Engineer: The target is the DUF2384 domain-containing protein from a Hyphomicrobiales bacterium: MTAGEQTGQAARLFAHARRALGTKAEAREFMTSPHPELDGRTPIEAASTDSGTRRVEQILNSLENGLAI
The starting binder is a nanobody: QVQLQESGGGLVQAGGSLRLSCAASGGLSKFAMIAWFRQAPGKAREFAAGIFTSVSYPDYEDSVKGRFTISRDNAKNTMYLQMNSLKPEDTAVYYCAARVRFGSFGYTSDSAYDYWGKGTQVTVSS

Backbone model:
């Protein structure tokens, strides 16, 4: 995955997090906090791969739908 | 041993541009995040811009978004801050900072960062 693709994925995840969580501050916190469903990685670290990005998207989709994570 | 060295500060008229550099003697790859903070006279040091190294994604405070651009060159172990459309309010000492990993402090807090440069003065005259 190229640097440009990684940057684009991260940008989409930040935008999604902001929609799901409601504020820039909460999105920043989410993207940089270790997460159990990411094997202890932060979402921003997971976003370096396609598979990690998909897992972060799933977590965010669950938050938007009101499901617990 | 990691050392951060800023350069590129100076005096510029409002509307002008400057490019700051931050050279990291141990390289950039070991850090989770590298950022620019600034401290205006009589004020607390504040986050201005940072870059997540794993994905090369920049993040900006609203006061500088659209005017400042952060970038890096891994081959030169250097992070840059291109500052355009400078205003007198941008006058500050600019610090390069780096953190090895994310932790309990939010990354816009200066307490989150493990390494700091000495700072470079930017003065914007009206």
């Amino acid at each position: 995955m190229t640097a440009g693709e990684q940057t684009g994925q991260a940008a989409r995840l930040f935008a999604h997090a902001r929609r799901a969580l409601g504020t820039k501050a909460e999105a920043r916190e989410f993207m940089t906090s270790p997460h159990p469903e990411l094997d202890g990685r932060t979402p921003i670290e997971a976003a370096s791969t396609d598979s990690g990005t998909r897992r972060v998207e799933q977590i965010l989709n669950s938050l938007e739908n009101g499901l617990a994570i | 041993q990691v050392q951060l060295q800023e350069s590129g500060g100076g005096l510029v008229q409002a509307g002008g541009s400057l490019r700051l550099s931050c050279a990291a003697s141990g390289g950039l790859s070991k850090f989770a995040m590298i950022a620019w903070f600034r401290q205006a006279p009589g004020k607390a040091r504040e986050f201005a811009a940072g870059i997540f190294t794993s994905v090369s994604y920049p993040d900006y405070e609203d006061s500088v978004k659209g005017r400042f651009t952060i970038s890096r060159d891994n081959a030169k172990n250097t992070m840059y801050l291109q500052m355009n459309s400078l205003k007198p309010e941008d006058t500050a000492v600019y610090y390069c900072a780096a953190r090895v990993r994310f932790g309990s402090f939010g990354y816009t807090s200066d307490s989150a960062y493990d390494y700091w440069g000495k700072g470079t003065q930017v003065t914007v005259s009206s």
Where do they meet?

Analyst: On a helical surface of the target. Numbering runs straight along each chain. The binder's CDR2 does much of the work: Phe52 packs on the target's Phe14, Thr32 and Ile44, Val55 packs around Gln6, Ala10 and Ile44, and Tyr57 covers Ala10, Ala11 and Phe14. Acidic binder residues face basic target ones: Asp59 and Glu61 pair with Arg28, Asp62 with Lys24. From CDR3, Phe102 and Tyr107 add aromatic contacts. No measured affinities support what follows; structures and binding outcomes alike are computed predictions.

Engineer: Trial 1 combines S54K, S56F and Y107F. What do the old residues do?

Analyst: Ser54 hydrogen-bonds to the backbone of the target's Ile44, Ser56 uses its own backbone to bond Thr7, and Tyr107 both packs on and hydrogen-bonds to Arg28. The variant is expected to be a much weaker binder, so the start remains the running best. The model can't place it reliably, leaving no new contacts to read. One likely factor is that Phe107 lacks the hydroxyl tyrosine offers Arg28, but three changes came together.

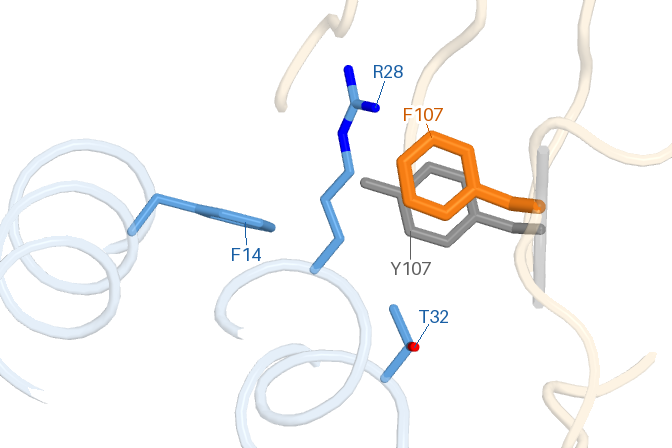
Y107F in close-up, old side chain gray and new one orange, with the target's Phe14, Arg28 and Thr32 in blue. The close-ups each come from a single predicted structure, whose polar contacts are dashed; the description keeps to bonds found in a majority of the models.

Engineer: Trial 2 makes V55L and F102S. What is at stake?

Analyst: Val55 packs on the target's Gln6, Ala10, Ile44, Ala47 and Ser48, and its backbone bonds to Thr7. Phe102 packs on Thr32, Thr42 and Ile44. With both changed, a much weaker binder is expected, and the running best stands. The predicted pose is too uncertain to show replacement contacts. Serine is small and polar, so it probably can't fill in for phenylalanine; the share owed to Leu55 is unknown.

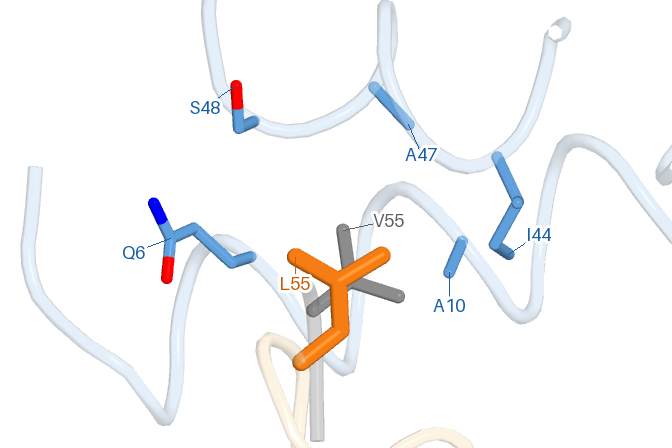
V55L in close-up, with the target's Gln6, Ala10, Ile44, Ala47 and Ser48.

Engineer: Trial 3 keeps aromatics in two places: F52Y and F102Y, plus S54D.

Analyst: Phe52 and Phe102 both pack on the target's Thr32 and Ile44, while Ser54 bonds to Ile44's backbone. This combination, too, is expected to be a much weaker binder, and it is not carried forward. No trustworthy new contacts emerge. The changes put two hydroxyls and a negative charge into a partly greasy area, a plausible cost, though the trial can't divide it among them.

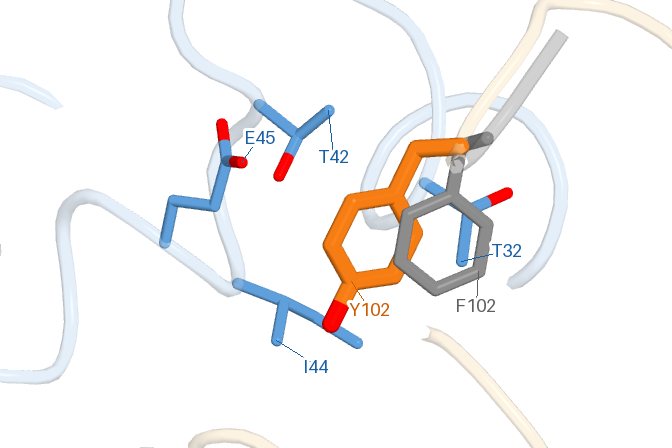
F102Y in close-up, with the target's Thr32, Thr42, Ile44 and Glu45.

Engineer: Trial 4 strips two side chains back: S54G and S56G. Doesn't that give up a hydrogen bond?

Analyst: It does: Ser54's bond to the backbone of the target's Ile44. Ser56's bond to Thr7 comes from its backbone, which glycine also has. The pair is expected to be a stronger binder and becomes the running best, carrying Gly54 and Gly56 forward. Gly54 now only grazes Gln6, while Gly56 keeps the Thr7 bond. The lost bond evidently isn't essential in the predictions, but the contacts don't explain the gain.

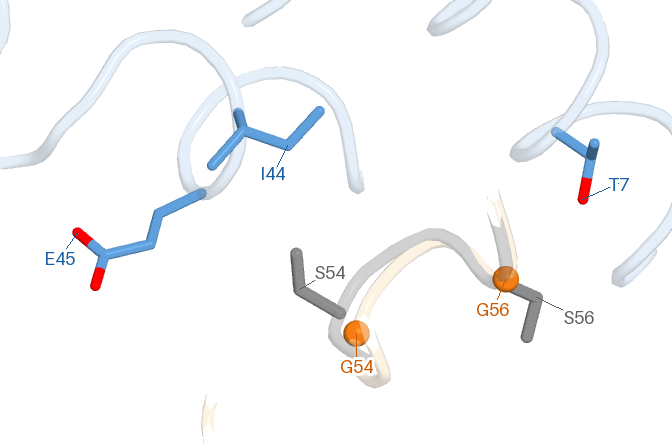
S54G and S56G in close-up, with the target's Thr7, Ile44 and Glu45.

Engineer: On that background, trial 5 makes Y57T and D59F.

Analyst: Tyr57 packs on the target's Ala10, Ala11 and Phe14, and Asp59 forms a salt bridge with Arg28. Replacing both is expected to give a much weaker binder; the running best is unchanged. The interface is no longer predicted with confidence. Phe59 has no charge to offer Arg28, and Thr57 has no ring, so either loss could contribute.

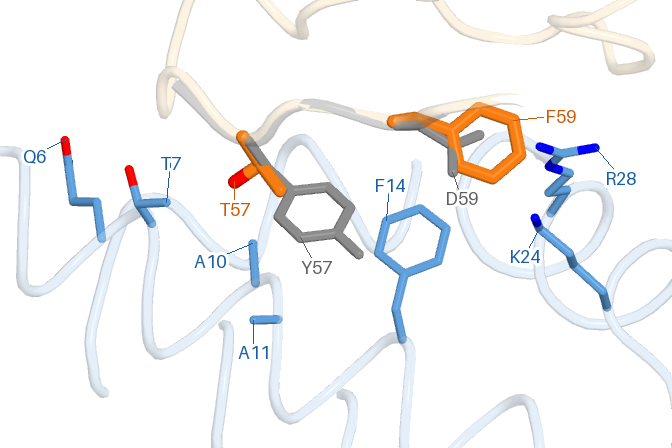
Y57T and D59F laid onto the earlier design's pose, with the target's Ala10, Ala11, Phe14, Lys24 and Arg28 among the residues drawn.

Engineer: Trial 6 returns serine at one position, G56S, and adds T108N in CDR3.

Analyst: Gly56 bonds to the target's Thr7 through its backbone, and Thr108 packs on Arg28. Together the changes are expected to make a much weaker binder, so Gly56 and Thr108 stay. Ser56 retains the backbone bond, but Asn108 has only slight contact with Arg28. That lost packing may matter; the trial doesn't separate it from the serine.

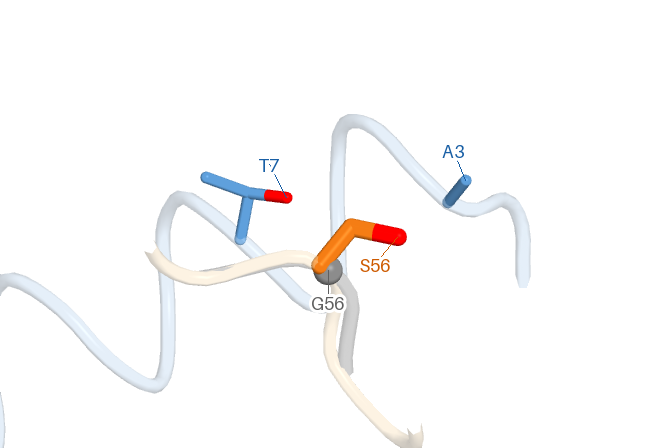
G56S in close-up, with the target's Ala3 and Thr7.

Engineer: Trial 7 tries G56K, D59E and Y107L. Glutamate at least keeps the charge.

Analyst: Yes, and Asp59 uses that charge against the target's Arg28. Gly56 holds Thr7 by its backbone; Tyr107 packs on Arg28 and Thr32 and hydrogen-bonds to Arg28. Even so, a much weaker binder is expected, and none of the three is kept. The new contacts can't be resolved. Leu107 can't hydrogen-bond through its side chain, one probable loss, while the effect of the longer Glu59 remains open.

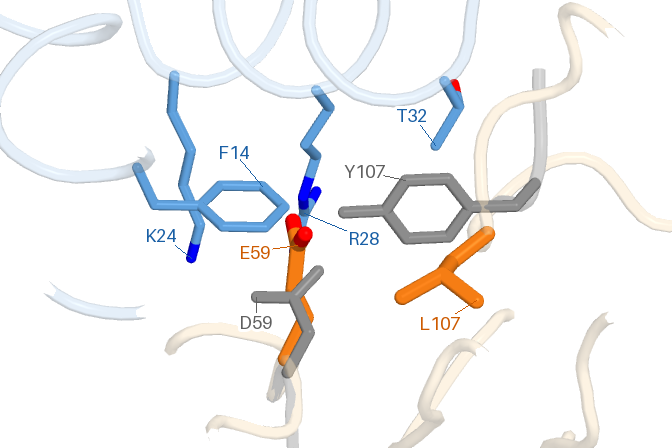
D59E and Y107L laid onto the earlier design's pose, with the target's Phe14, Lys24, Arg28 and Thr32.

Engineer: Trial 8 brings in three charges: G56E, Y57E and Y107R.

Analyst: They replace the backbone contact at Thr7, the aromatic packing on the target's Ala10, Ala11 and Phe14, and the tyrosine at Arg28. The prediction is again a much weaker binder, and the running best holds. The model offers no dependable pose. Glu57 would set a charge against a largely nonpolar patch, and Arg107 would bring positive charge to positive Arg28; both are likely handicaps.

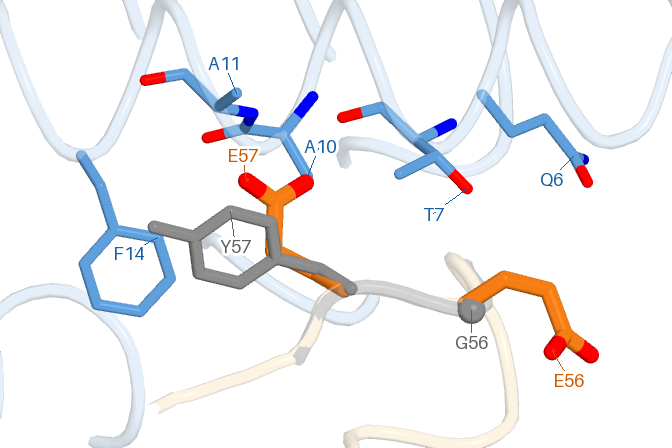
G56E and Y57E laid onto the earlier design's pose, with the target's Gln6, Thr7, Ala10, Ala11 and Phe14.

Engineer: Trial 9 is greasier: F52M and G56I.

Analyst: Phe52 sits against the target's Phe14, Thr32 and Ile44; Gly56 meets Thr7 through its backbone. The variant is expected to be a much weaker binder, leaving both original residues in place. Its contacts can't be read with confidence. Met52 is hydrophobic but not aromatic, which suggests that greasiness alone may not replace the ring, though bulky Ile56 could equally be to blame.

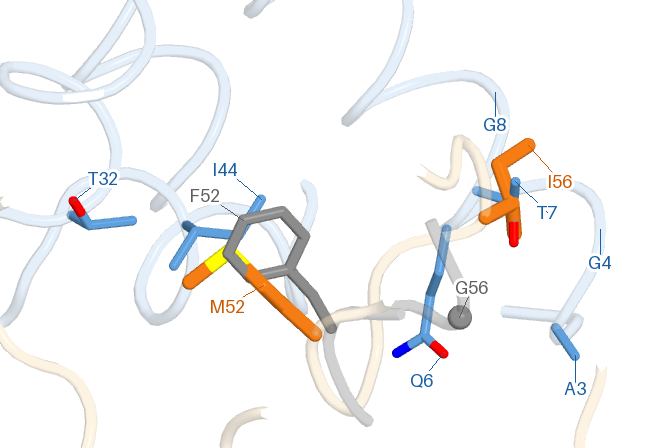
F52M and G56I laid onto the earlier design's pose, with the target's Thr7, Thr32 and Ile44 among the residues drawn.

Engineer: Trial 10 changes three aromatics: F52L, Y57R and F102N.

Analyst: Those three cover the target's Phe14, Ala10, Ala11, Thr32, Thr42 and Ile44 between them. Without them, a much weaker binder is expected, and the running best doesn't move. No new interface is predicted clearly. Losing three rings at once, two of them to polar or charged side chains, is a reasonable explanation, but it can't rank the positions.

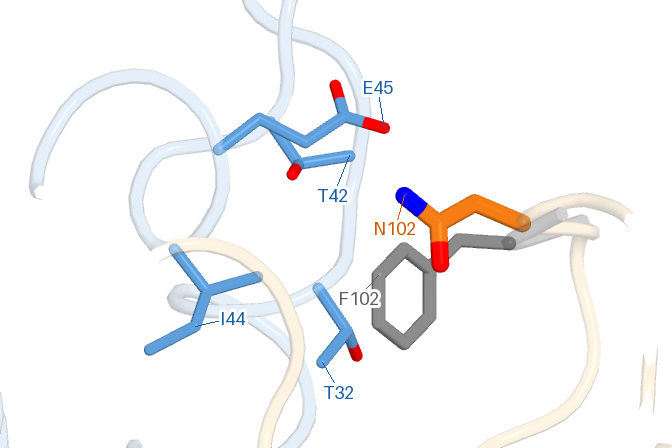
F102N laid onto the earlier design's pose, with the target's Thr32, Thr42, Ile44 and Glu45.

Engineer: Trial 11 pairs Y57L with D59W.

Analyst: Tyr57 packs on the target's Ala10, Ala11 and Phe14; Asp59 pairs with Arg28. The double change is expected to be a much weaker binder and is set aside. Its pose is unreliable. Trp59 is aromatic but uncharged, so the salt bridge can't survive, a likely part of the cost alongside the lost ring at position 57.

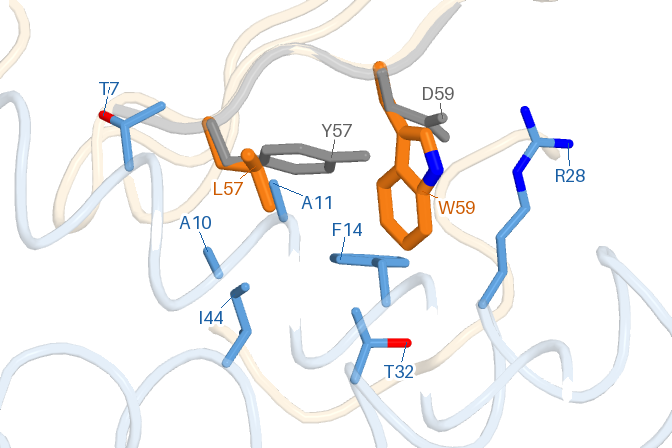
Y57L and D59W laid onto the earlier design's pose, with the target's Ala10, Ala11, Phe14 and Arg28 among the residues drawn.

Engineer: Trial 12 makes F52I, D59Y and Y107S.

Analyst: Phe52 packs on the target's Phe14, Thr32 and Ile44, while Asp59 and Tyr107 both engage Arg28. The outcome is expected to be a much weaker binder, with no change to the running best. New contacts can't be assigned. Tyr59 lacks aspartate's charge and Ser107 lacks tyrosine's ring, so the hold on Arg28 probably suffers twice.

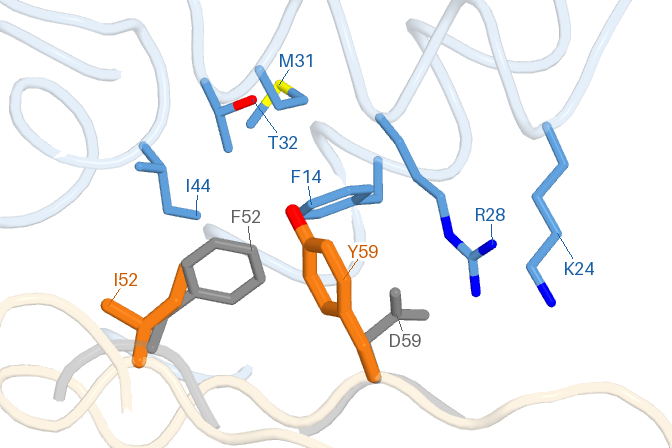
F52I and D59Y laid onto the earlier design's pose, with the target's Phe14, Lys24, Arg28, Thr32 and Ile44 among the residues drawn.

Engineer: Trial 13 makes G56L and Y57F. The second only removes a hydroxyl.

Analyst: Gly56 makes its backbone bond to the target's Thr7, and Tyr57 packs on Ala10, Ala11 and Phe14. The pair is expected to be a much weaker binder, so Gly56 and Tyr57 remain. Yet Leu56 keeps the backbone bond and Phe57 keeps all three packing contacts. The contacts don't explain the drop, and neither change can be singled out here.

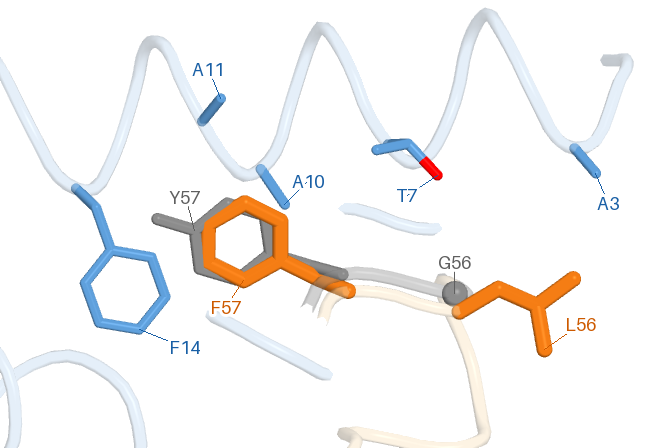
G56L and Y57F in close-up, with the target's Ala3, Thr7, Ala10, Ala11 and Phe14.

Engineer: Trial 14 combines F52L, Y57G and Y107H.

Analyst: The old residues pack on the target's Phe14 from two sides and engage Arg28 from CDR3. Their replacements are expected to yield a much weaker binder, and the running best persists. The pose is again uncertain. Gly57 has no side chain to cover Ala10, Ala11 and Phe14, a probable loss, but the other two changes are entangled with it.

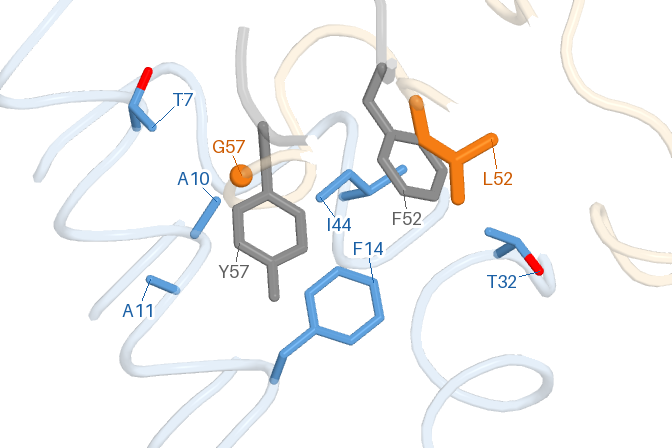
F52L and Y57G laid onto the earlier design's pose, with the target's Ala10, Ala11, Phe14, Thr32 and Ile44 among the residues drawn.

Engineer: Trial 15 puts serine back with G54S, repeats Y57F, and adds R99L.

Analyst: Gly54 merely grazes the target's Gln6, Tyr57 packs on Ala10, Ala11 and Phe14, and Arg99 has no steady target contact. This set is expected to be a stronger binder and becomes the running best, carrying Ser54, Phe57 and Leu99 forward with Gly56. Ser54 lightly touches Gln6, Ile44, Glu45 and Ser48; Phe57 preserves the packing; Leu99 still lacks a steady contact. Phenylalanine suits this nonpolar patch, but the gain can't be assigned to one change.

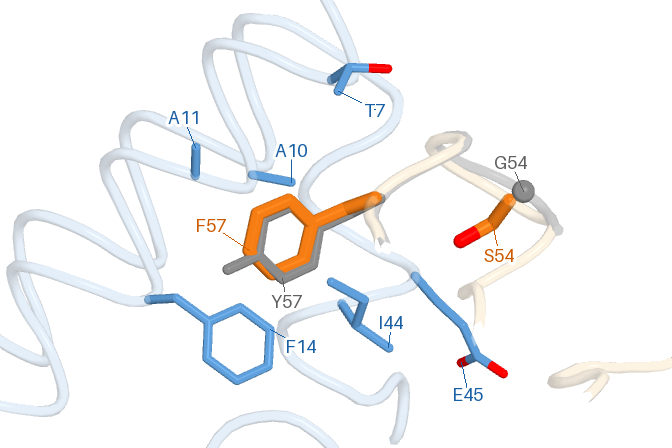
G54S and Y57F in close-up, with the target's Thr7, Ala10, Ala11, Phe14, Ile44 and Glu45.

Engineer: Trial 16 starts there and makes G56V, F57W and F102I.

Analyst: Gly56 bonds to the target's Thr7, Phe57 packs on Ala10, Ala11 and Phe14, and Phe102 on Thr32 and Ile44. The variant is expected to be a much weaker binder and is not adopted. Val56 loses the backbone bond, Trp57 loses Ala11, and Ile102 loses Ile44. Nearby, Phe52 loses Phe14, and Val55 loses Gln6 and one of its backbone links to Thr7. The added bulk at 56 and 57 may disturb the fit.

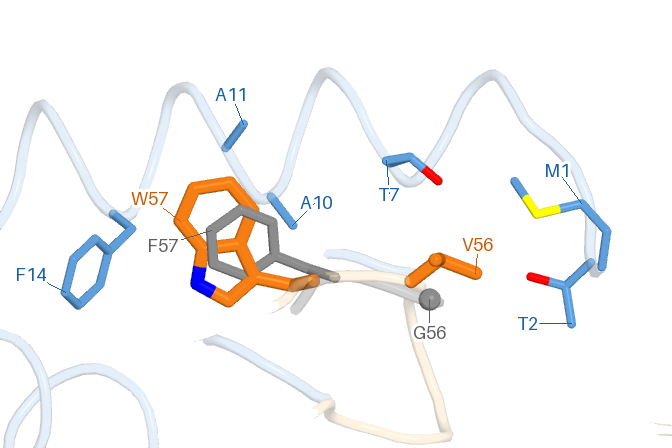
G56V and F57W in close-up, with the target's Thr7, Ala10, Ala11 and Phe14 among the residues drawn.

Engineer: Which design stands as the overall best?

Analyst: The one from trial 15. It is expected to be a much stronger binder than the start, from which it differs by S56G, Y57F and R99L; position 54 is serine again.
Final sequence: QVQLQESGGGLVQAGGSLRLSCAASGGLSKFAMIAWFRQAPGKAREFAAGIFTSVGFPDYEDSVKGRFTISRDNAKNTMYLQMNSLKPEDTAVYYCAALVRFGSFGYTSDSAYDYWGKGTQVTVSS

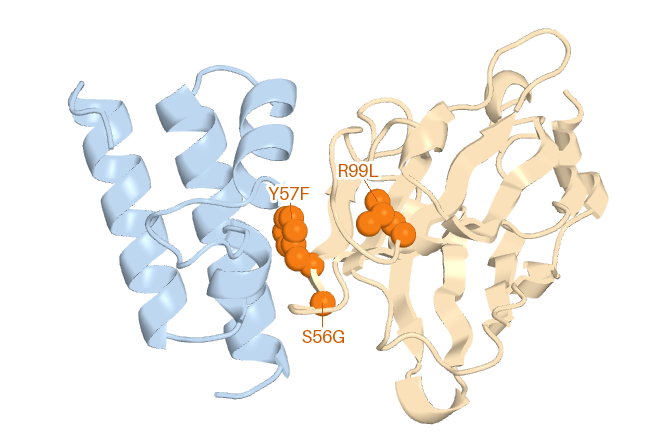
The whole final complex, with the target pale blue, the binder pale orange, and side chains that differ from the start as orange spheres.

Engineer: What does this target want from a binder?

Analyst: The predictions favor aromatic rings over its nonpolar patch: Phe at binder positions 52 and 102, and Phe or Tyr at 57. Every replacement tried at 52 and 102 sits in a weaker combination, even tyrosine, though never alone. Val55 is worth keeping; its one substitute, leucine, came with the loss of Phe102.

Against the target's Arg28, they favor Asp59 and Tyr107. No substitute at either appears in a stronger design, including Glu59 and Phe107. Glu61 and Asp62 also make salt bridges but are untested, and Thr108 deserves caution.

At 56, glycine looks best: its backbone reaches Thr7, and every bulkier or charged side chain tried there accompanies a weaker prediction. Position 54 accepts serine or glycine, while its charged versions fare badly in company. So avoid charge or bulk along 54 to 56, and avoid giving up the rings or Asp59. Since changes were nearly always grouped, these are leanings to test one at a time.